The target is a G/U mismatch-specific uracil-DNA glycosylase from Methylobacillus: MPQQHMLVHSFPPAITPGCRVLILGSMPGKRSLEMQAYYAHPQNLFWPFITHLFNIPPESGYQERLRLLNQQHIGIWDVLKECVRTSSLDGDIEETSIVANDFSALFMQFPHIRHIFFNGSKAEQAFRRHVLKRQIIPAHLHYHKLPSTSPANASIKKEHKLAQWQQIISAIDG

The starting design is a 66-residue minibinder: MKIWEVKGYYVVLEEDDGDEFYAVFDENGNQVAVFDADSFKSPEDIDFDDYELYYEDGLYYAVKKQ

In silico complex, binder last:
């Protein structure tokens, strides 16, 4: 089987000027890239958690869910802009291919963001290595890590993950 | 896509948002479990008898037995 390298690009941010909270993943997964939609894997808990926490009808279409999320002052993006993945058996990101999104520019355009929530440890690690170390980032931001909404980590109950995700509600007002 | 056959189960390596996991299917093609891929060197190392496997609230759980 020939080894293949696939260049992967993340999505544009889904943010409006009134957003106070920004939720960051590391990079869209395969299902999300195929569907061209954030958190599209059927077993990903992001949309179940968001629709529960904010009383959004679960049957709402994807664009409506984004609009309602922004109406709650919450934006979403990913840390990585592009990277190379090995396509065969492991899906690993080639570390030297990583290009991060421009967060310095983002925070200038959206100055009301005060809280950054990382969806999982990989998002936090990517931000520390490729953003905080290399870009000028405002000092007033507060950083939080949440348990990943991906299907992995099957030893932790959904209700415990949701309890941690409830932190975003408090951050909207702070 | 790579599929392992392990002790009567079919195991597929999947990825979501940078997290790798093993999706486990029975002989009829029904998903019965998810395991964190970082917990095993290979799907052949999974001892299914050590885990309670169940589905609850839209999630597959693999909880190690006492």
């Amino acid at each position: 089987m020939p080894q293949q390298h696939m260049l992967v690009h993340s999505f544009p941010p889904a943010i409006t000027p009134g957003c106070r909270v920004l939720i960051l993943g590391s990079m869209p997964g395969k299902r999300s890239l195929e569907m061209q939609a954030y958190y599209a894997h059927p077993q990903n808990l992001f949309w179940p958690f968001i629709t529960h926490l904010f009383n959004i009808p679960p049957e709402s279409g994807y664009q409506e869910r984004l609009r309602l999320l922004n109406q709650q002052h919450i934006g979403i993006w990913d840390v990585l802009k592009e990277c190379v993945r090995t396509s065969s058996l492991d899906g690993d990101i080639e570390e030297t291919s990583i290009v991060a999104n421009d967060f310095s520019a983002l925070f200038m355009q959206f100055p009301h963001i005060r809280h950054i929530f990382f969806n999982g440890s990989k998002a936090e690690q990517a931000f520390r290595r490729h953003v905080l170390k290399r870009q000028i980032i405002p000092a007033h931001l507060h950083y939080h890590k949440l348990p990943s909404t991906s299907p992995a980590n099957a030893s932790i109950k959904k209700e415990h993950k949701l309890a941690q995700w409830q932190q975003i509600i408090s951050a909207i007002d702070g | 896509m790579k599929i392992w056959e392990v002790k009567g189960y079919y195991v597929v390596l999947e990825e979501d948002d940078g997290d790798e996991f093993y999706a486990v299917f029975d002989e009829n093609g029904n998903q019965v479990a998810v395991f964190d891929a970082d917990s095993f060197k290979s799907p052949e190392d999974i001892d299914f008898d050590d885990y309670e496997l169940y589905y609850e609230d839209g999630l597959y759980y693999a909880v190690k037995k006492q």

The site consists mostly of target loops, including those around S26, H41 and L89 and the stretch from S148 to K157, with the helical lysines K122 and K158 nearby. The binder presents an acidic hairpin, residues 14 to 21, while its sixth strand runs past target Q43, L45, K157 and K158. All structures and binding outcomes here are computed; none comes from an experiment. Changes are always in the binder, and each design is compared with the parent, the best design up to that point.

We begin with E20Y. Binder E20, on strand 3, sits near the like charge of target D92. Predicted binding is about the same. The tyrosine only grazes target R85, G91, K122 and A152, which suggests that the charge it removes costs little.

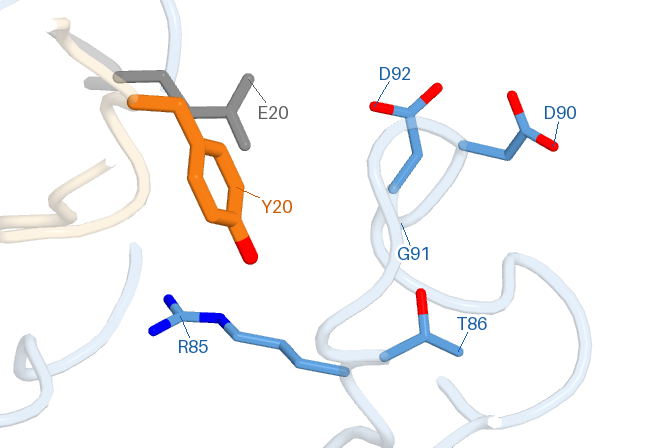
E20Y near target R85, D90 and D92, with the old side chain in gray, the new one in orange and target residues in blue. Here and below, any dashes link polar atoms that lie close in one sampled model; the discussion ignores those that don't recur across predictions.

The next design combines G18T and F21A. Binder G18, in the hairpin loop, hydrogen-bonds through its backbone to target K122, and F21 rests on target H41, P151 and A152. The pair is predicted to bind far worse, and no reliable placement emerges. Threonine may strain the turn and alanine may leave a hollow, but this design cannot separate the two.

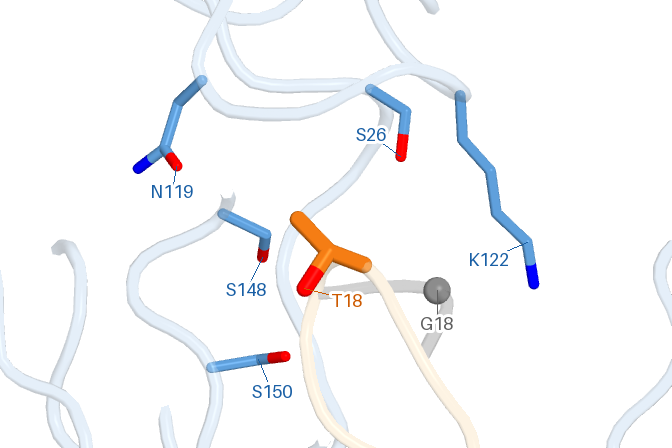
G18T, laid onto the parent's pose, near target S26, K122 and S150.

D17E lengthens a loop residue that lies against target Y39 and hydrogen-bonds to N44 and the G29 backbone. By the score, little changes. The glutamate gives up N44 and reaches target S26, P28 and S32, but also approaches the acidic D78, so gains and costs may cancel.

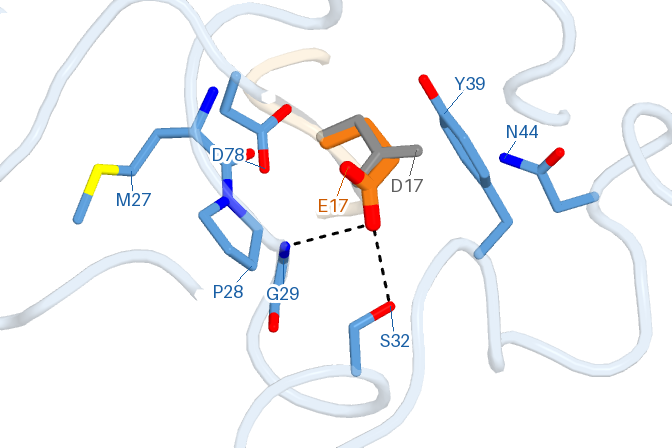
D17E among target G29, S32, Y39, N44 and D78.

D19Y replaces a strand 3 aspartate that hydrogen-bonds to target S148 and S150 and touches A152. Predicted binding again holds level. The tyrosine lies along both serines and K122 and bonds to the backbone of S121 and K122, apparently trading one polar anchor for another.

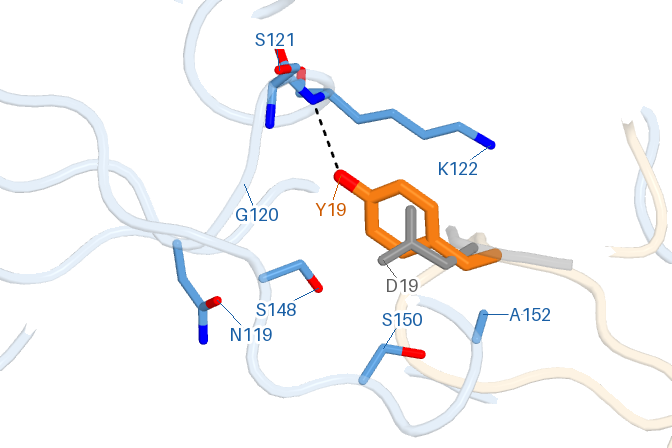
D19Y beside target S121, K122, S148 and S150.

D16G removes a strand 2 side chain that nestles against target H41, S150 and P151 and hydrogen-bonds to N44. The design is inferior by the score, and its position on the target is uncertain. Glycine cannot supply those side-chain contacts, and its flexibility may also loosen the hairpin.

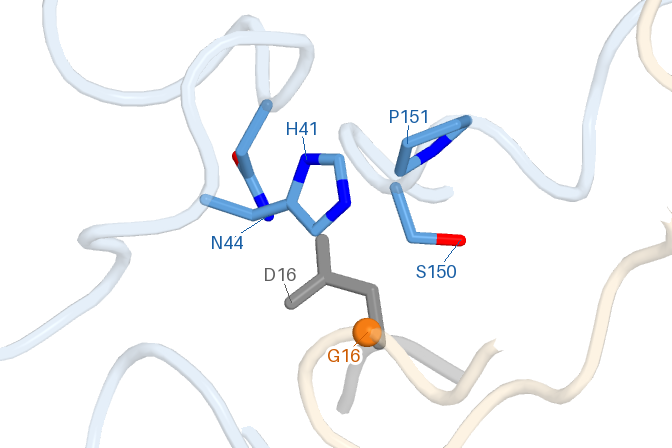
D16G next to target H41, N44, S150 and P151.

Now take D17Q with L59N. Binder D17 contacts target G29, Y39 and N44, while L59, on strand 6, leans on target L45 and K158. This design is predicted to bind better and becomes the parent. Q17 stays against Y39 and bonds through its backbone to target S26; N59 keeps L45 and bonds to the Q43 backbone. A neutral amide may suit the neighborhood of target D78, though either change could be responsible.

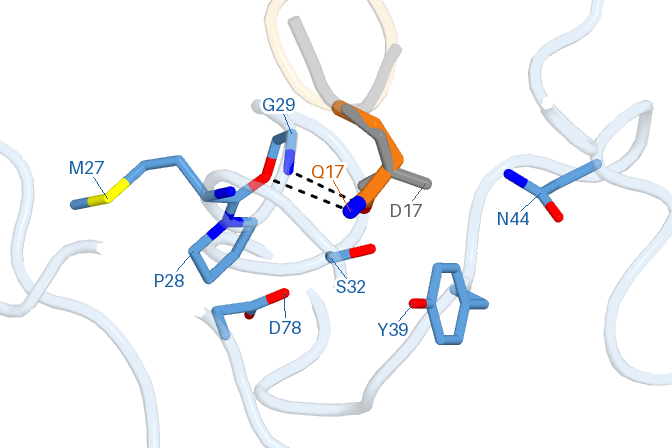
D17Q among target G29, Y39, N44 and D78.

In this parent, binder D19 has left the target serines and forms a salt bridge with target K122. With D19E, predicted binding is stronger, and the change is carried forward. The glutamate still lies against K122 and hydrogen-bonds to S148 and S150. Its extra methylene probably supplies the reach to do both.

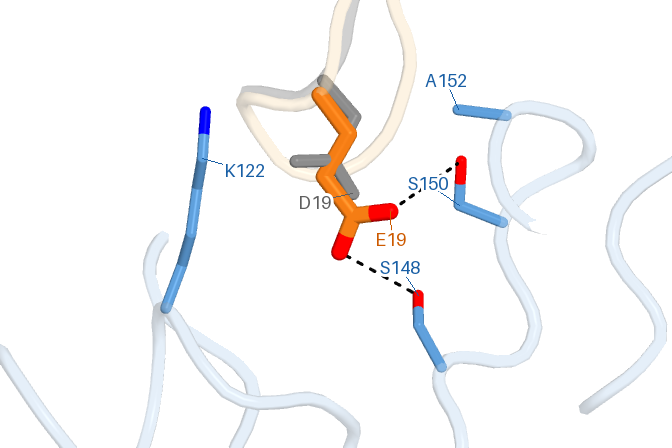
D19E with target K122, S148 and S150.

Y61F removes the hydroxyl from a strand 6 ring that sits among target A154, I156, K157 and K158; the tyrosine also hydrogen-bonds to the K158 backbone. The result is far superior by the score and is the new parent. Phenylalanine keeps the same neighbors without that bond, while binder E56 meets K158 and binder D57 loses its salt bridge there. A wholly nonpolar ring may fit better among these aliphatic groups, although the contacts hardly explain so large a gain.

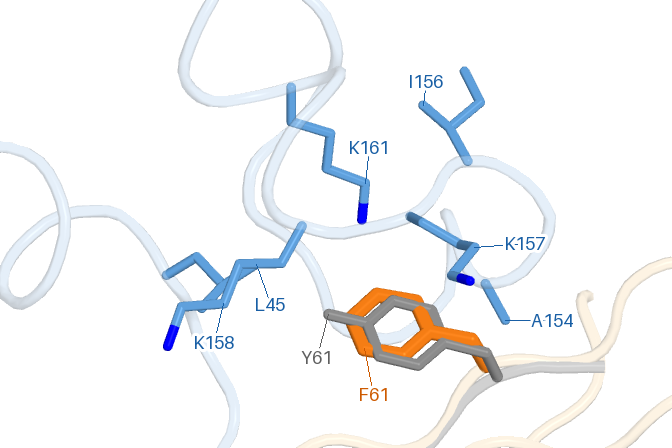
Y61F against target A154, I156, K157 and K158.

E19I puts a branched hydrocarbon where the glutamate touches target K122 and bonds to S148 and S150. Predicted binding is much weaker. Isoleucine contacts K122 and A152, but unlike aspartate, glutamate or tyrosine it has no side-chain hydrogen-bonding group, a likely drawback on this polar patch.

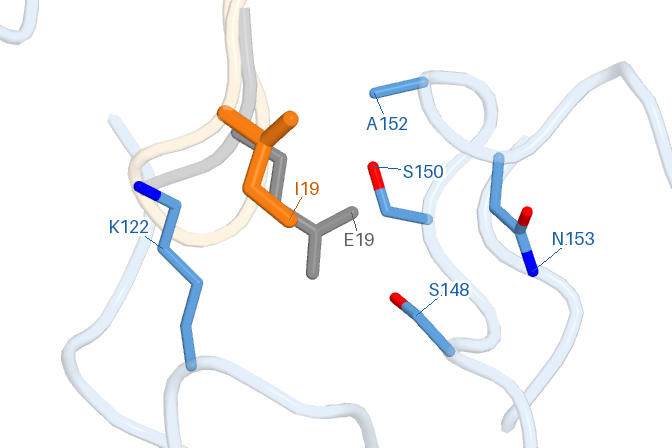
E19I near target K122, S148, S150 and A152.

E20D shortens a residue that only brushes target L89, D90, G91 and A152. The score shows no real difference. Aspartate is similarly detached, so position 20 again appears peripheral.

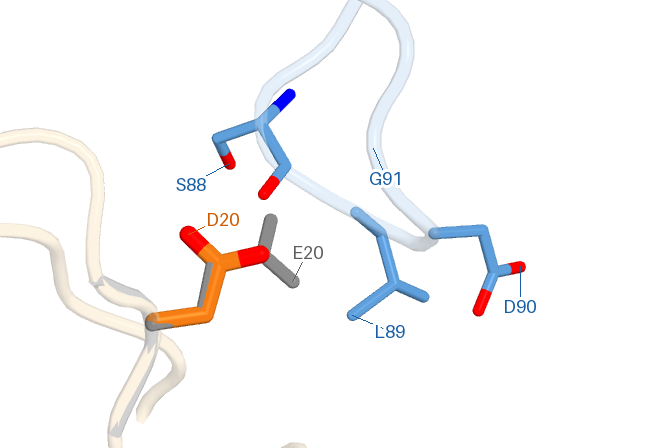
E20D beside target L89, D90 and G91.

W4D and E56Y come together. Binder W4, on strand 1, has no lasting contact with the target, and E56, on strand 5, lies against target K158. The design is far inferior by the score, with no dependable model of the complex. Losing tryptophan might destabilize the binder's own fold, or losing the acid near K158 might matter; neither is tested alone.

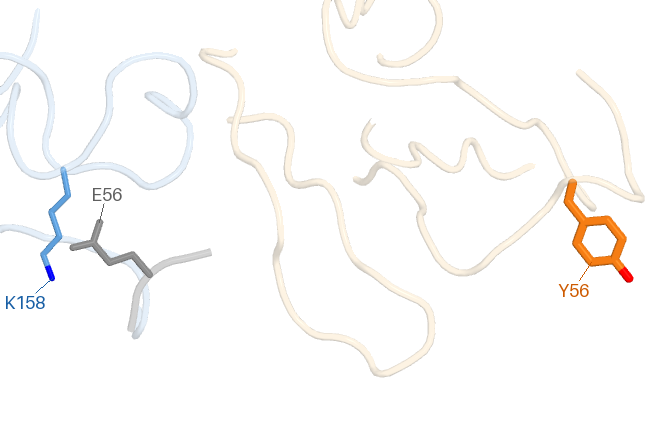
E56Y, laid onto the parent's pose, beside target K158.

Q17D restores the starting residue. By now binder Q17 touches target Y39 and hydrogen-bonds to S26, N44, S148, T149 and S150. The reversion is predicted to bind worse. Aspartate bonds to N44 and the G29 backbone but loses S26 and the S148 to S150 stretch, so glutamine earns its place in this parent. Since glutamate brought no earlier gain, the amide, which both donates and accepts hydrogen bonds, probably matters beyond length alone.

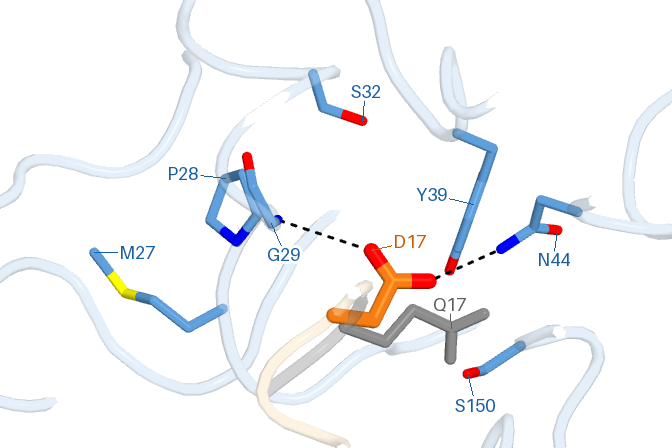
Q17D among target G29, Y39, N44 and S150.

F21I replaces the strand 3 ring that covers target H41, P151 and A152. Predicted binding is far weaker. Isoleucine retains P151 and A152 but misses H41, and binder E14 also loses its bond to that histidine. A broad, flat ring seems needed to span the patch and steady the hairpin.

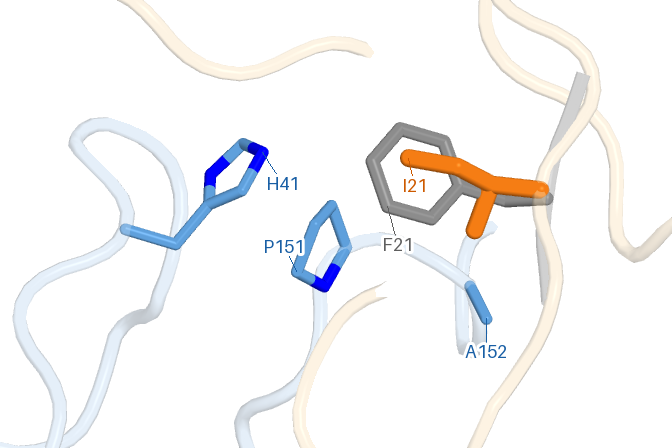
F21I facing target H41, P151 and A152.

E19D shortens the side chain linking target K122 with S148 and S150. This design is inferior by the score. Aspartate returns to the K122 salt bridge and leaves the serines, while binder Q17 shifts from target N44 and T149 toward M27, P28 and G29. Positions 17 and 19 therefore appear to work together.

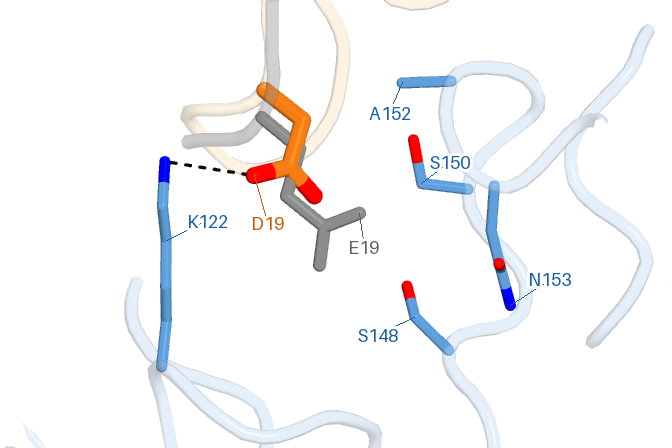
E19D near target K122, S148 and S150.

F61N exchanges the ring lying among target A154, I156, K157 and K158 for a small amide. It is predicted to bind worse. Asparagine bonds to the backbone of A154 and I156 but keeps close packing only with K157. As with tyrosine, hydrogen bonding here seems less valuable than a nonpolar fit.

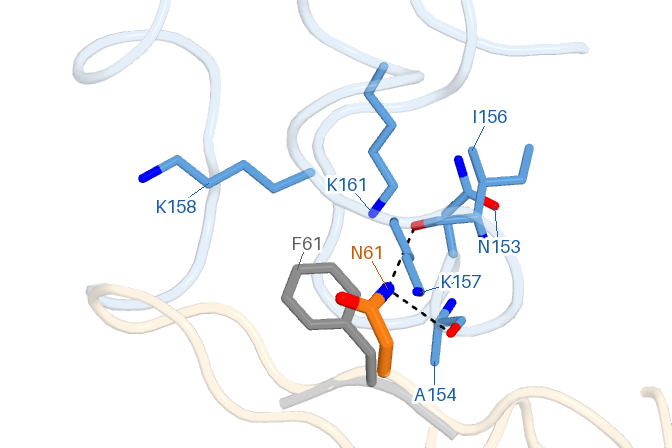
F61N beside target A154, I156, K157 and K158.

D36N neutralizes a strand 4 residue that scarcely reaches target A152. Predicted binding is essentially unchanged. Asparagine bonds to the A152 backbone while binder E19 loses its bond to target S150, possibly an even exchange.

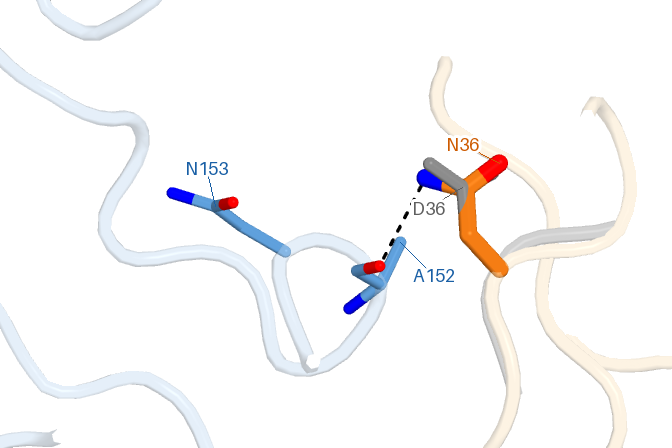
D36N next to target A152 and N153.

A62V enlarges a strand 6 residue whose backbone hydrogen-bonds to the backbone of target A154. Predicted binding is weaker. That bond survives, but binder Y54 and E56 lose contact with target K157 and K158, and binder N59 loses its bond to target Q43. The branched side chain may nudge this edge of the sheet out of position.

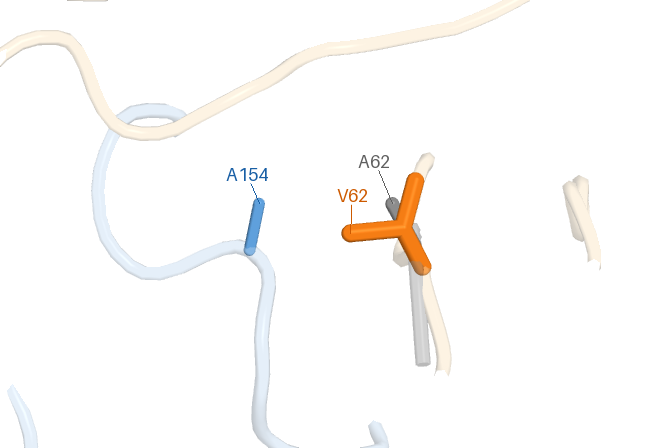
A62V beside target A154.

The best design overall carries D17Q, D19E, L59N and Y61F. It is far superior to the start by the score, and its interface is modelled with confidence: MKIWEVKGYYVVLEEDQGEEFYAVFDENGNQVAVFDADSFKSPEDIDFDDYELYYEDGNYFAVKKQ

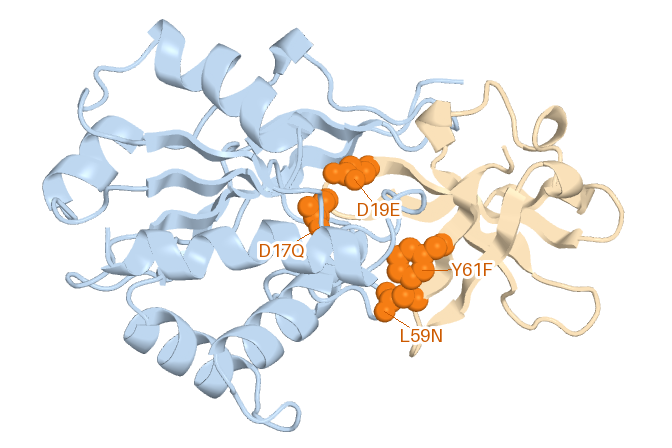
The final complex, with the target in pale blue, the binder in pale orange and side chains that differ from the start as orange spheres.

For this target, the predictions favor a polar hairpin tip supported by aromatic packing. At the tip, they prefer binder D16 against target H41 and N44, a glutamine at 17 bonding to N44 and the S148 to S150 loop, and a glutamate at 19 reaching both serines. They favor phenylalanine at 21 over target H41, P151 and A152, phenylalanine at 61 among A154, I156, K157 and K158, and a small alanine at 62. Binder positions 20 and 36 tolerate the changes tried, while the separate roles of W4, G18, E56 and N59 remain unresolved. The predictions argue against glycine at 16, shortening 17 or 19 to aspartate, a purely nonpolar side chain at 19, giving up either phenylalanine, and added bulk at 62.